The target is a GK1464-like domain-containing protein from Bacillaceae.

Target sequence: MDNISREALISEMNDTLKHMLEKYDLDDIGIFEEEGEGNRFYLGYTVRKNGEVFMIHMPFEKDENGNLARLEKSWAIESDEVDTRGYDNLDDVFNYLEMGF

Starting minibinder sequence: MSAREPSRFSREIFEFARDVLKKLDENGESPSALEELLEKKVKEVFFRLNEDGSALAEEAGVTVEVTDDSITIIIYTDDGVRRYYWFR

Here is the predicted structure of the unmutated complex.
């Protein structure tokens, strides 16, 4: 199975930003990526919701060509106050954030 | 991710990047001038939040690119590379 290029995935995520801003009533949104240990690669969104900033991300494995394979099909949420995971989709993520953040 | 402080760093940089995007919209500043301003801010925030690390005081690499419709920030550290993007 072919992996997806980093640039293609970021481009796809970029095309979604305005939709997410409107759908989830966000103050701001951006994209982040961070290298982890070994070939681990984290890719996701930085969002501001009701004045608070959260990182919403999914782990990948980077191959020798720089292409990305998804390690999990679930999102994680990270901030100073929150570190939780296991969200199957973005609606579940933002439902969690709506409840008290 | 335990070595990161994403909310404080991300929050300060995220708000400043928003101000840069507003200046691009107003046609008040050139992208290159905004690159310098943002790079300085990123380094100040990163240094402050990692003040106890002397290796970070040696200016871990920071690269900023501002275009008419995007901001890209790349930070090179001992722990790896961090990249942040804003598009419009």
């Amino acid at each position: 199975m072919d992996n997806i290029s980093r640039e293609a995935l970021i481009s796809e995520m970029n095309d979604t930003l305005k939709h997410m801003l409107e759908k989830y009533d966000l103050d701001d949104i951006g994209i982040f990526e961070e290298e982890g240990e070994g070939n681990r690669f984290y890719l996701g969104y930085t969002v501001r919701k009701n004045g608070e900033v959260f990182m919403i991300h999914m782990p990948f494995e980077k191959d020798e060509n720089g292409n990305l394979a998804r390690l999990e099909k679930s999102w994680a949420i990270e901030s100073d106050e929150v570190d939780t995971r296991g969200y199957d989709n973005l609606d579940d993520v933002f439902n969690y954030l709506e409840m008290g953040f | 991710m335990s070595a990161r402080e994403p909310s404080r760093f991300s929050r300060e940089i995220f708000e400043f990047a928003r101000d840069v995007l507003k200046k691009l919209d107003e046609n008040g500043e050139s992208p290159s001038a905004l690159e310098e301003l943002l790079e300085k801010k990123v380094k100040e925030v990163f240094f402050r939040l990692n003040e106890d690390g002397s290796a970070l005081a040696e200016e871990a690499g920071v690269t900023v690119e501002v275009t008419d419709d995007s901001i890209t920030i790349i930070i090179y550290t001992d722990d790896g590379v961090r990249r942040y993007y804003w598009f419009r």

All structures and outcomes described here come from computation, and none has been measured in the laboratory.

## Candidate 1: Trp86Leu

Trp86, in the binder's third strand, only grazes target Ile29 and Gly30. With leucine in its place, the candidate ranks about level with the starting design, which is retained. Leu86 makes no stable target contact, suggesting that the indole contributes little in this design.

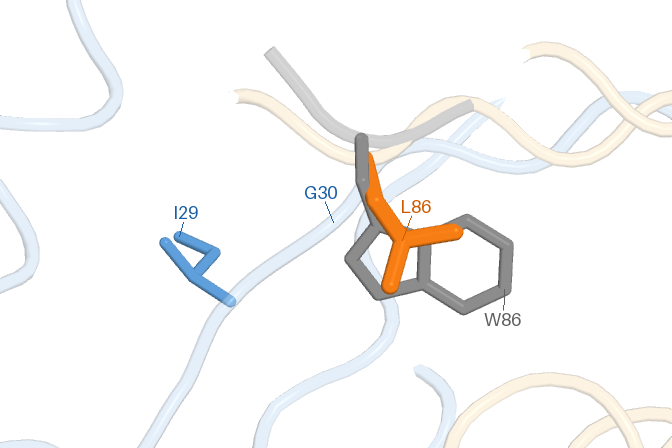
Trp86Leu beside target Ile29 and Gly30, with the old side chain in gray, the new one in orange and target residues in blue. These views use one predicted model apiece and draw its polar contacts as dashes; the description keeps to bonds found in a majority of the models.

## Candidate 2: Phe14Met

Methionine replaces Phe14 of the binder's first helix, which rests against target Asp28, Ile29, Thr46, Val47 and Arg48. Computed binding goes up, making this the best design so far. Met14 trades the Arg48 contact for one with target Val53 and keeps the others. A flexible hydrophobic chain may follow this sheet surface better than a rigid ring.

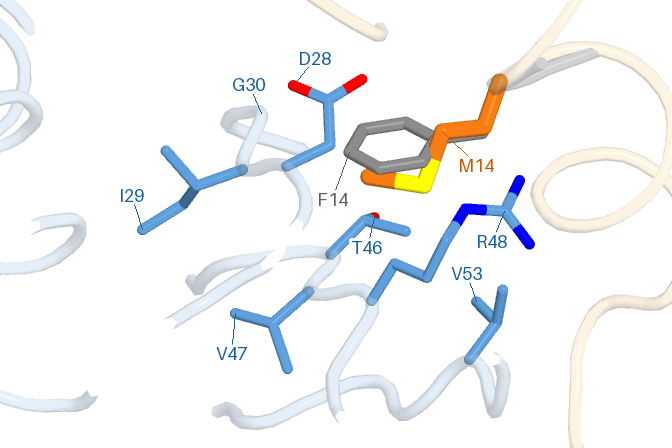
Phe14Met among target Asp28, Ile29, Thr46, Val47, Arg48 and Val53.

## Candidate 3: Tyr85Phe

In the binder's third strand, Tyr85 pairs its backbone with target Ile31, touches Ile31 and Glu33, and hydrogen-bonds to the latter. Phenylalanine removes only its hydroxyl. The candidate ranks worse. Phe85 preserves the Ile31 interactions but loses Glu33, so the hydroxyl probably ties the ring to that carboxylate.

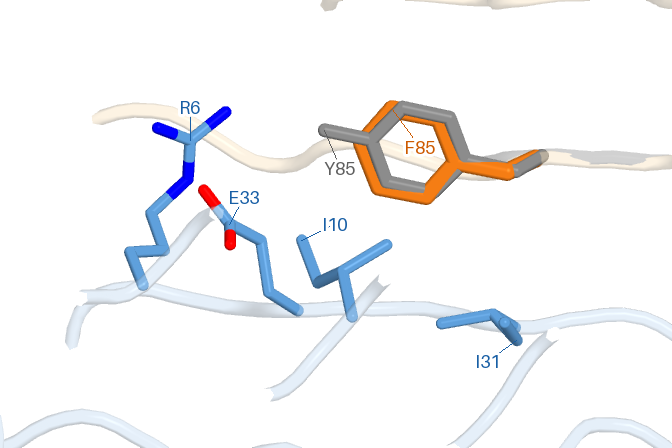
Tyr85Phe with target Arg6, Ile10, Ile31 and Glu33.

## Candidate 4: Phe87Tyr

This replacement adds a hydroxyl to binder Phe87, which reaches from the third strand to Asn14 and Leu17 on a target helix. Computed binding goes down sharply. Tyr87 keeps only the Asn14 contact, perhaps because a polar tip is poorly accommodated in this partly hydrophobic site.

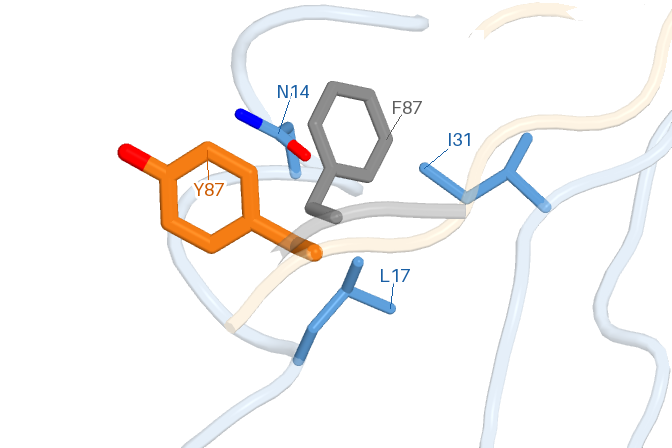
Phe87Tyr near target Asn14, Leu17 and Ile31.

## Candidate 5: Arg88Tyr

The binder's last residue, Arg88, lies in a loop and just brushes target Lys18. With tyrosine there, the design is much less likely to bind, by the model. Tyr88 skims target Asp28, and the binder shifts: its Met14 loses target Ile29 and Val47, and its Val81 loses backbone pairing with target Glu35. These distant losses may outweigh the contacts gained in the new pose.

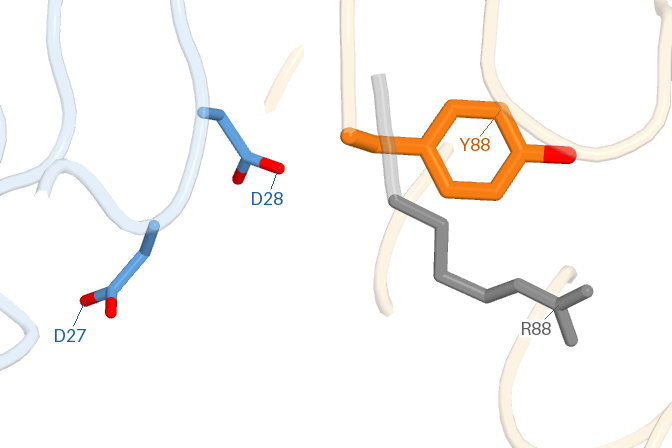
Arg88Tyr near target Asp27 and Asp28, with the old binder superimposed on the new pose.

## Candidate 6: Arg83Tyr

Tyrosine replaces Arg83 in the binder's third strand. Although close to the like charge of target Arg6, this arginine lies along target Glu33, forming both a backbone hydrogen bond and a salt bridge with it. The candidate ranks far worse, and the model cannot place it reliably. Loss of the charge pair is a plausible cause, possibly compounded by the bulky ring.

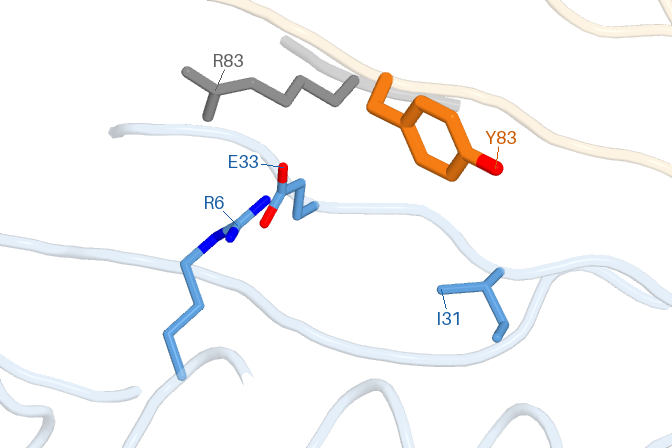
Arg83Tyr with target Arg6, Ile31 and Glu33.

## Candidate 7: Arg83Ser

Binder Arg83, the salt-bridge partner of target Glu33, now becomes a small serine. Computed binding goes down. Ser83 still touches Glu33 and pairs with its backbone, but the salt bridge is gone, and binder Met14 and Val81 also lose interactions. Backbone pairing appears to be only part of what this position supplies.

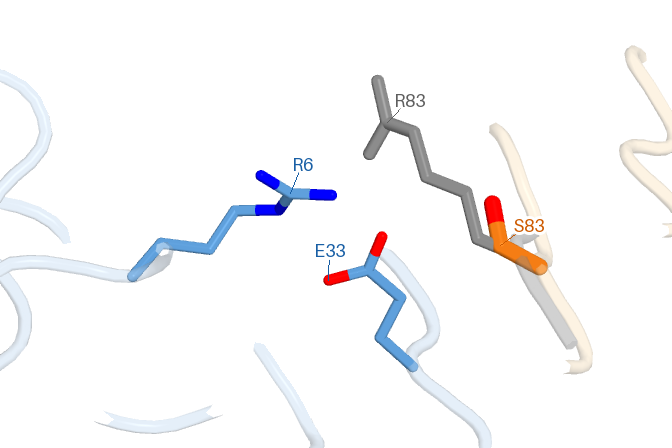
Arg83Ser beside target Arg6 and Glu33.

## Candidate 8: Arg11Tyr

On the binder's first helix, Arg11 contacts target Val53 and forms a salt bridge with target Asp80. Its replacement by tyrosine ranks worse. Tyr11 maintains the Val53 contact but offers Asp80 no positive charge, which likely accounts for the decline.

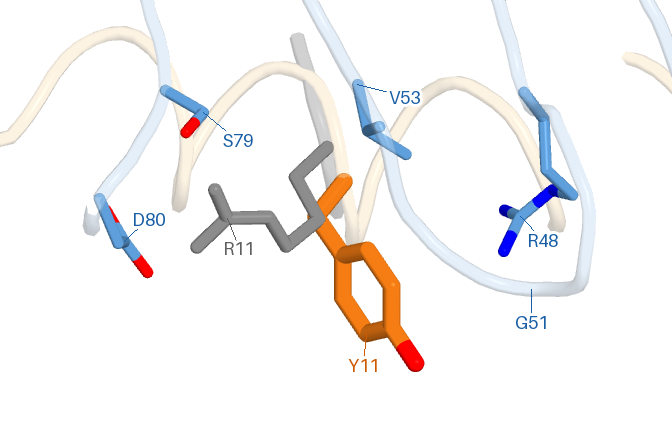
Arg11Tyr among target Arg48, Val53, Ser79 and Asp80.

## Candidate 9: Arg83Phe

Phenylalanine takes the place of binder Arg83, opposite target Glu33. By the model, binding becomes far less likely, and no dependable pose emerges. Both aromatic replacements fare worse than serine, which suggests a cost in fit beyond the missing charge.

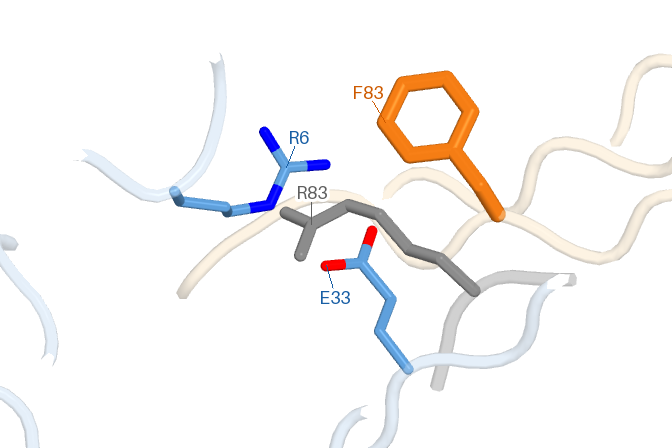
Arg83Phe with target Arg6 and Glu33.

## Candidate 10: Ser7Ile

Ser7, in the binder's first helix, has only marginal contact with target Glu34 and Met55 and is replaced by isoleucine. The candidate ranks better and, carrying Phe14Met as well, becomes the best design so far. Ile7 settles against target Met55 and Ser79, where its larger nonpolar side chain probably fills space that serine leaves open.

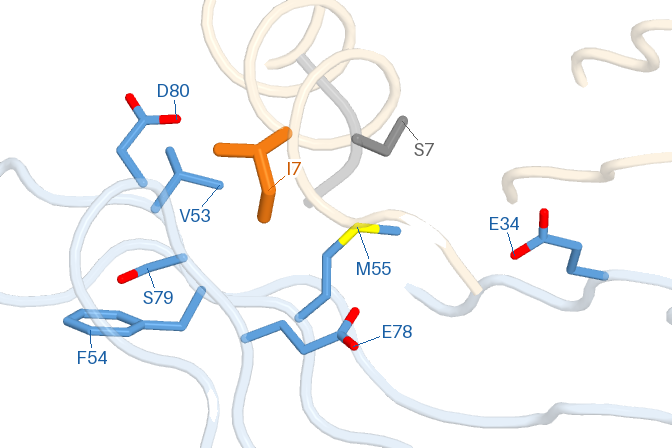
Ser7Ile among target Glu34, Met55, Glu78 and Ser79.

## Candidate 11: Phe87Tyr with Ile7

Binder Phe87, still against target Asn14 and Leu17, is again replaced by tyrosine. Computed binding falls. Both contacts survive this time, so they do not explain the result. The cost of partly burying a hydroxyl would fit both tyrosine candidates at this position.

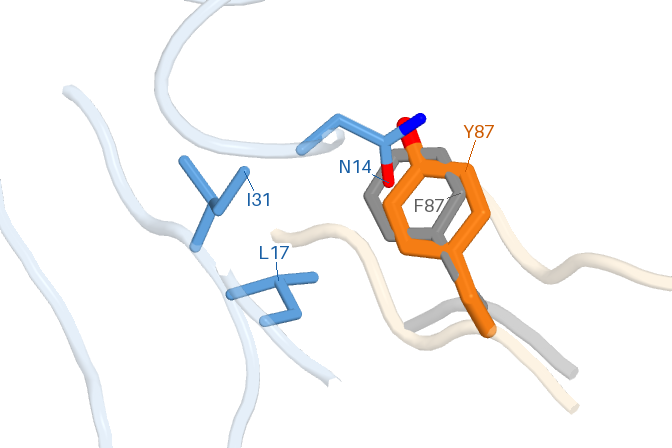
Phe87Tyr beside target Asn14, Leu17 and Ile31.

## Candidate 12: Trp86Leu with Ile7 and Met14

In the best design so far, binder Trp86 lies against target Ile29, Gly30 and Thr46. Replacing it with leucine now ranks far worse. Leu86 scarcely reaches Ile29 and Gly30 and misses Thr46, while binder Met14 and Tyr85 also lose some packing. The same replacement is neutral in the starting design, presumably because the indole has little contact to lose there.

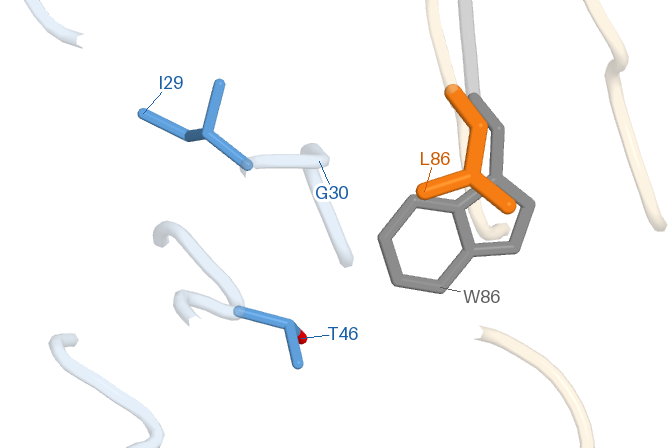
Trp86Leu with target Ile29, Gly30 and Thr46.

## Candidate 13: Tyr85Thr

Threonine replaces binder Tyr85, which here hydrogen-bonds to target Arg6 and Glu33 and touches Ile10, Ile31 and Glu33. The model finds this candidate less likely to bind. Only the backbone hydrogen bond to Ile31 remains. Threonine suits a strand and has a hydroxyl, but seems too short to reach tyrosine's partners.

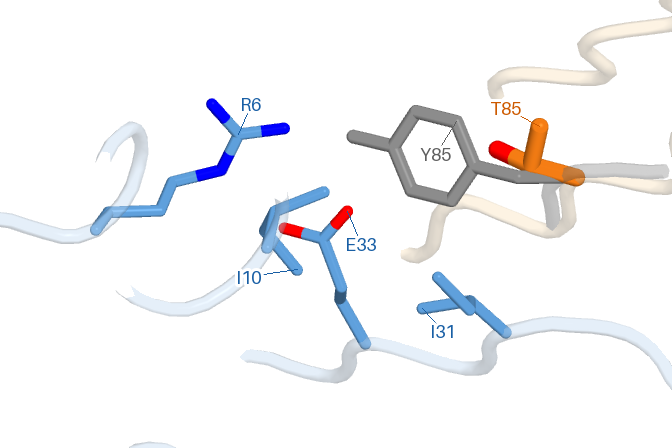
Tyr85Thr among target Arg6, Ile10, Ile31 and Glu33.

## Candidate 14: Ala3Arg

Near the start of the binder's first helix, Ala3 lightly touches target Ser79. With arginine there, computed binding rises, and the replacement joins Ser7Ile and Phe14Met in the best design so far. Arg3 merely grazes target Asp80, and binder Tyr85 loses target Ile10, so direct contacts do not explain the gain. Longer-range attraction to the acidic stretch around Asp80 is one possibility.

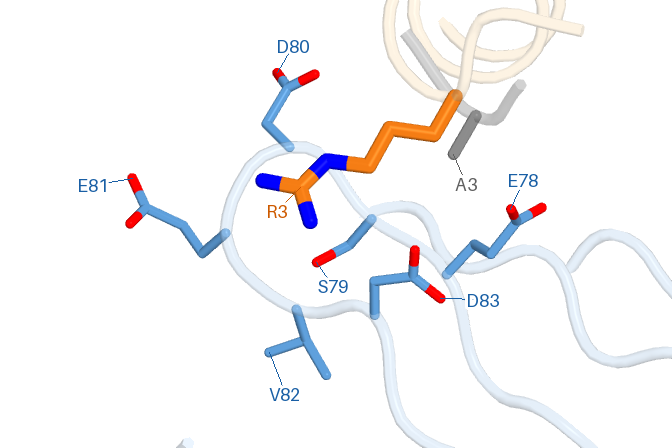
Ala3Arg near target Glu78, Ser79, Asp80, Glu81 and Asp83.

## Candidate 15: Arg18Met

Arg18, further along the same binder helix, forms a salt bridge with target Asp28. The candidate with methionine here ranks worse. Met18 touches Asp28 without complementing its charge, and binder Trp86 loses its packing against target Ile29 and Thr46. Either loss could contribute.

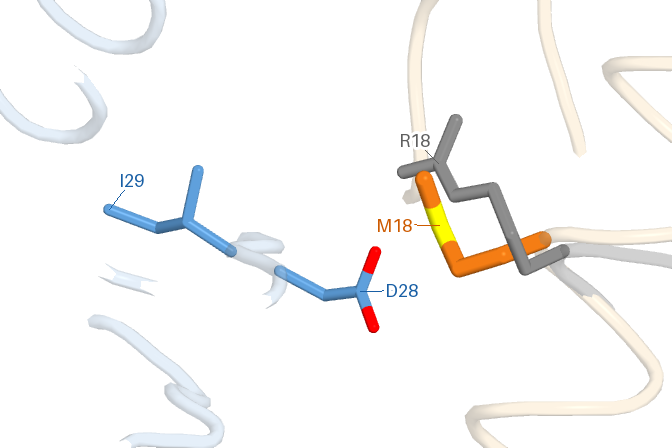
Arg18Met beside target Asp28 and Ile29.

## Candidate 16: Arg82Leu

Leucine replaces Arg82, which sits in the binder's third strand against target Glu34. Computed binding drops steeply. Leu82 keeps that contact, but neighboring binder Val81 loses a hydrogen bond to target Glu35. The contact changes are modest for so large an effect, which may reflect the removal of positive charge beside a run of glutamates.

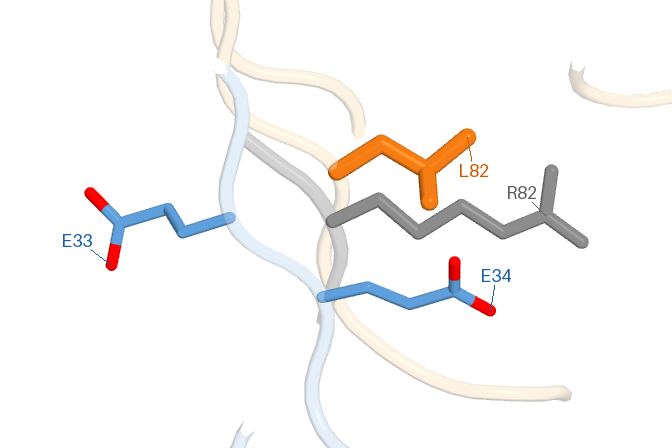
Arg82Leu with target Glu33 and Glu34.

## Candidate 17: Arg83Gln

Binder Arg83, still paired with target Glu33, is replaced by polar but neutral glutamine. This candidate ranks far worse, and its placement on the target is uncertain. Ring bulk therefore cannot be the whole explanation at this position. Every replacement tried removes the charge, the likeliest common cause, although why serine costs least remains unclear.

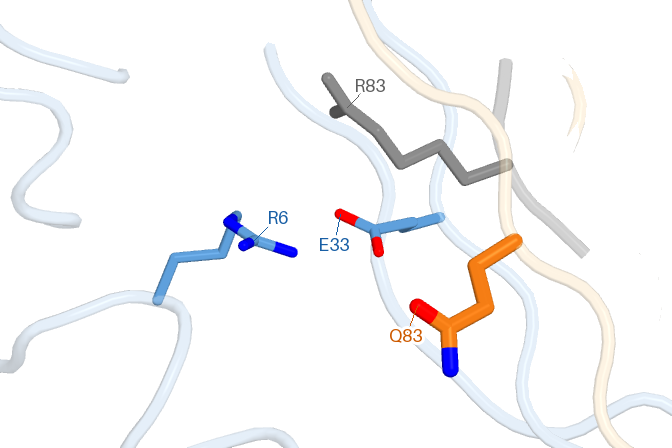
Arg83Gln beside target Arg6 and Glu33.

## The final design

The best design overall is candidate 14, which carries Ala3Arg, Ser7Ile and Phe14Met. It ranks far better than the starting design, and its interface is predicted with confidence.

Final sequence: MSRREPIRFSREIMEFARDVLKKLDENGESPSALEELLEKKVKEVFFRLNEDGSALAEEAGVTVEVTDDSITIIIYTDDGVRRYYWFR

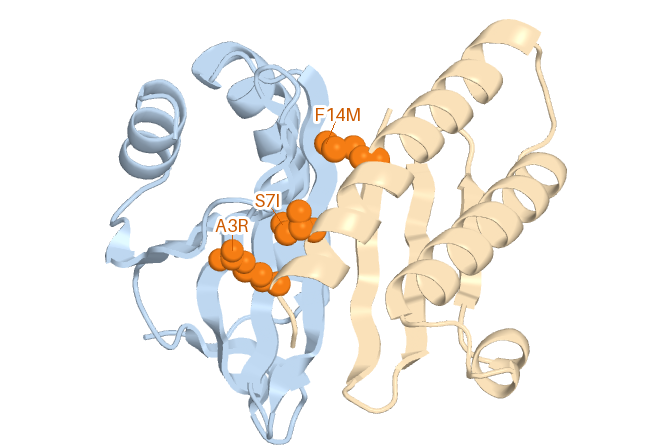
The final complex, with the target in pale blue, the binder in pale orange and the side chains that differ from the start as orange spheres.

## What the target wants from a binder

The predictions favor a binder strand that extends the target's sheet, with Val81, Arg83 and Tyr85 pairing their backbones with target Glu35, Glu33 and Ile31, respectively. Along this acidic edge, they favor arginine at binder positions 82 and 83, and tyrosine at 85, whose hydroxyl can reach target Arg6 and Glu33. Position 86 is best served by tryptophan's broad ring over target Ile29, Gly30 and Thr46, and position 87 by nonpolar phenylalanine against target Asn14 and Leu17.

On the binder's first helix, the model prefers hydrophobic isoleucine at 7, against target Met55, and flexible methionine at 14, across the target's sheet. Charge pairs border this packing: binder Arg11 with target Asp80, binder Arg18 with target Asp28, and binder Glu15, which is never varied, with target Arg48. Arginine at binder position 3 is also favored, despite little direct contact.

The predictions argue against neutral replacements of the interface arginines, removing the hydroxyl or ring at 85, adding a hydroxyl at 87, and placing tyrosine at 88. They also disfavor shrinking Trp86 once it engages the target, so a replacement tolerated in one design needs reassessing when the rest of the interface changes.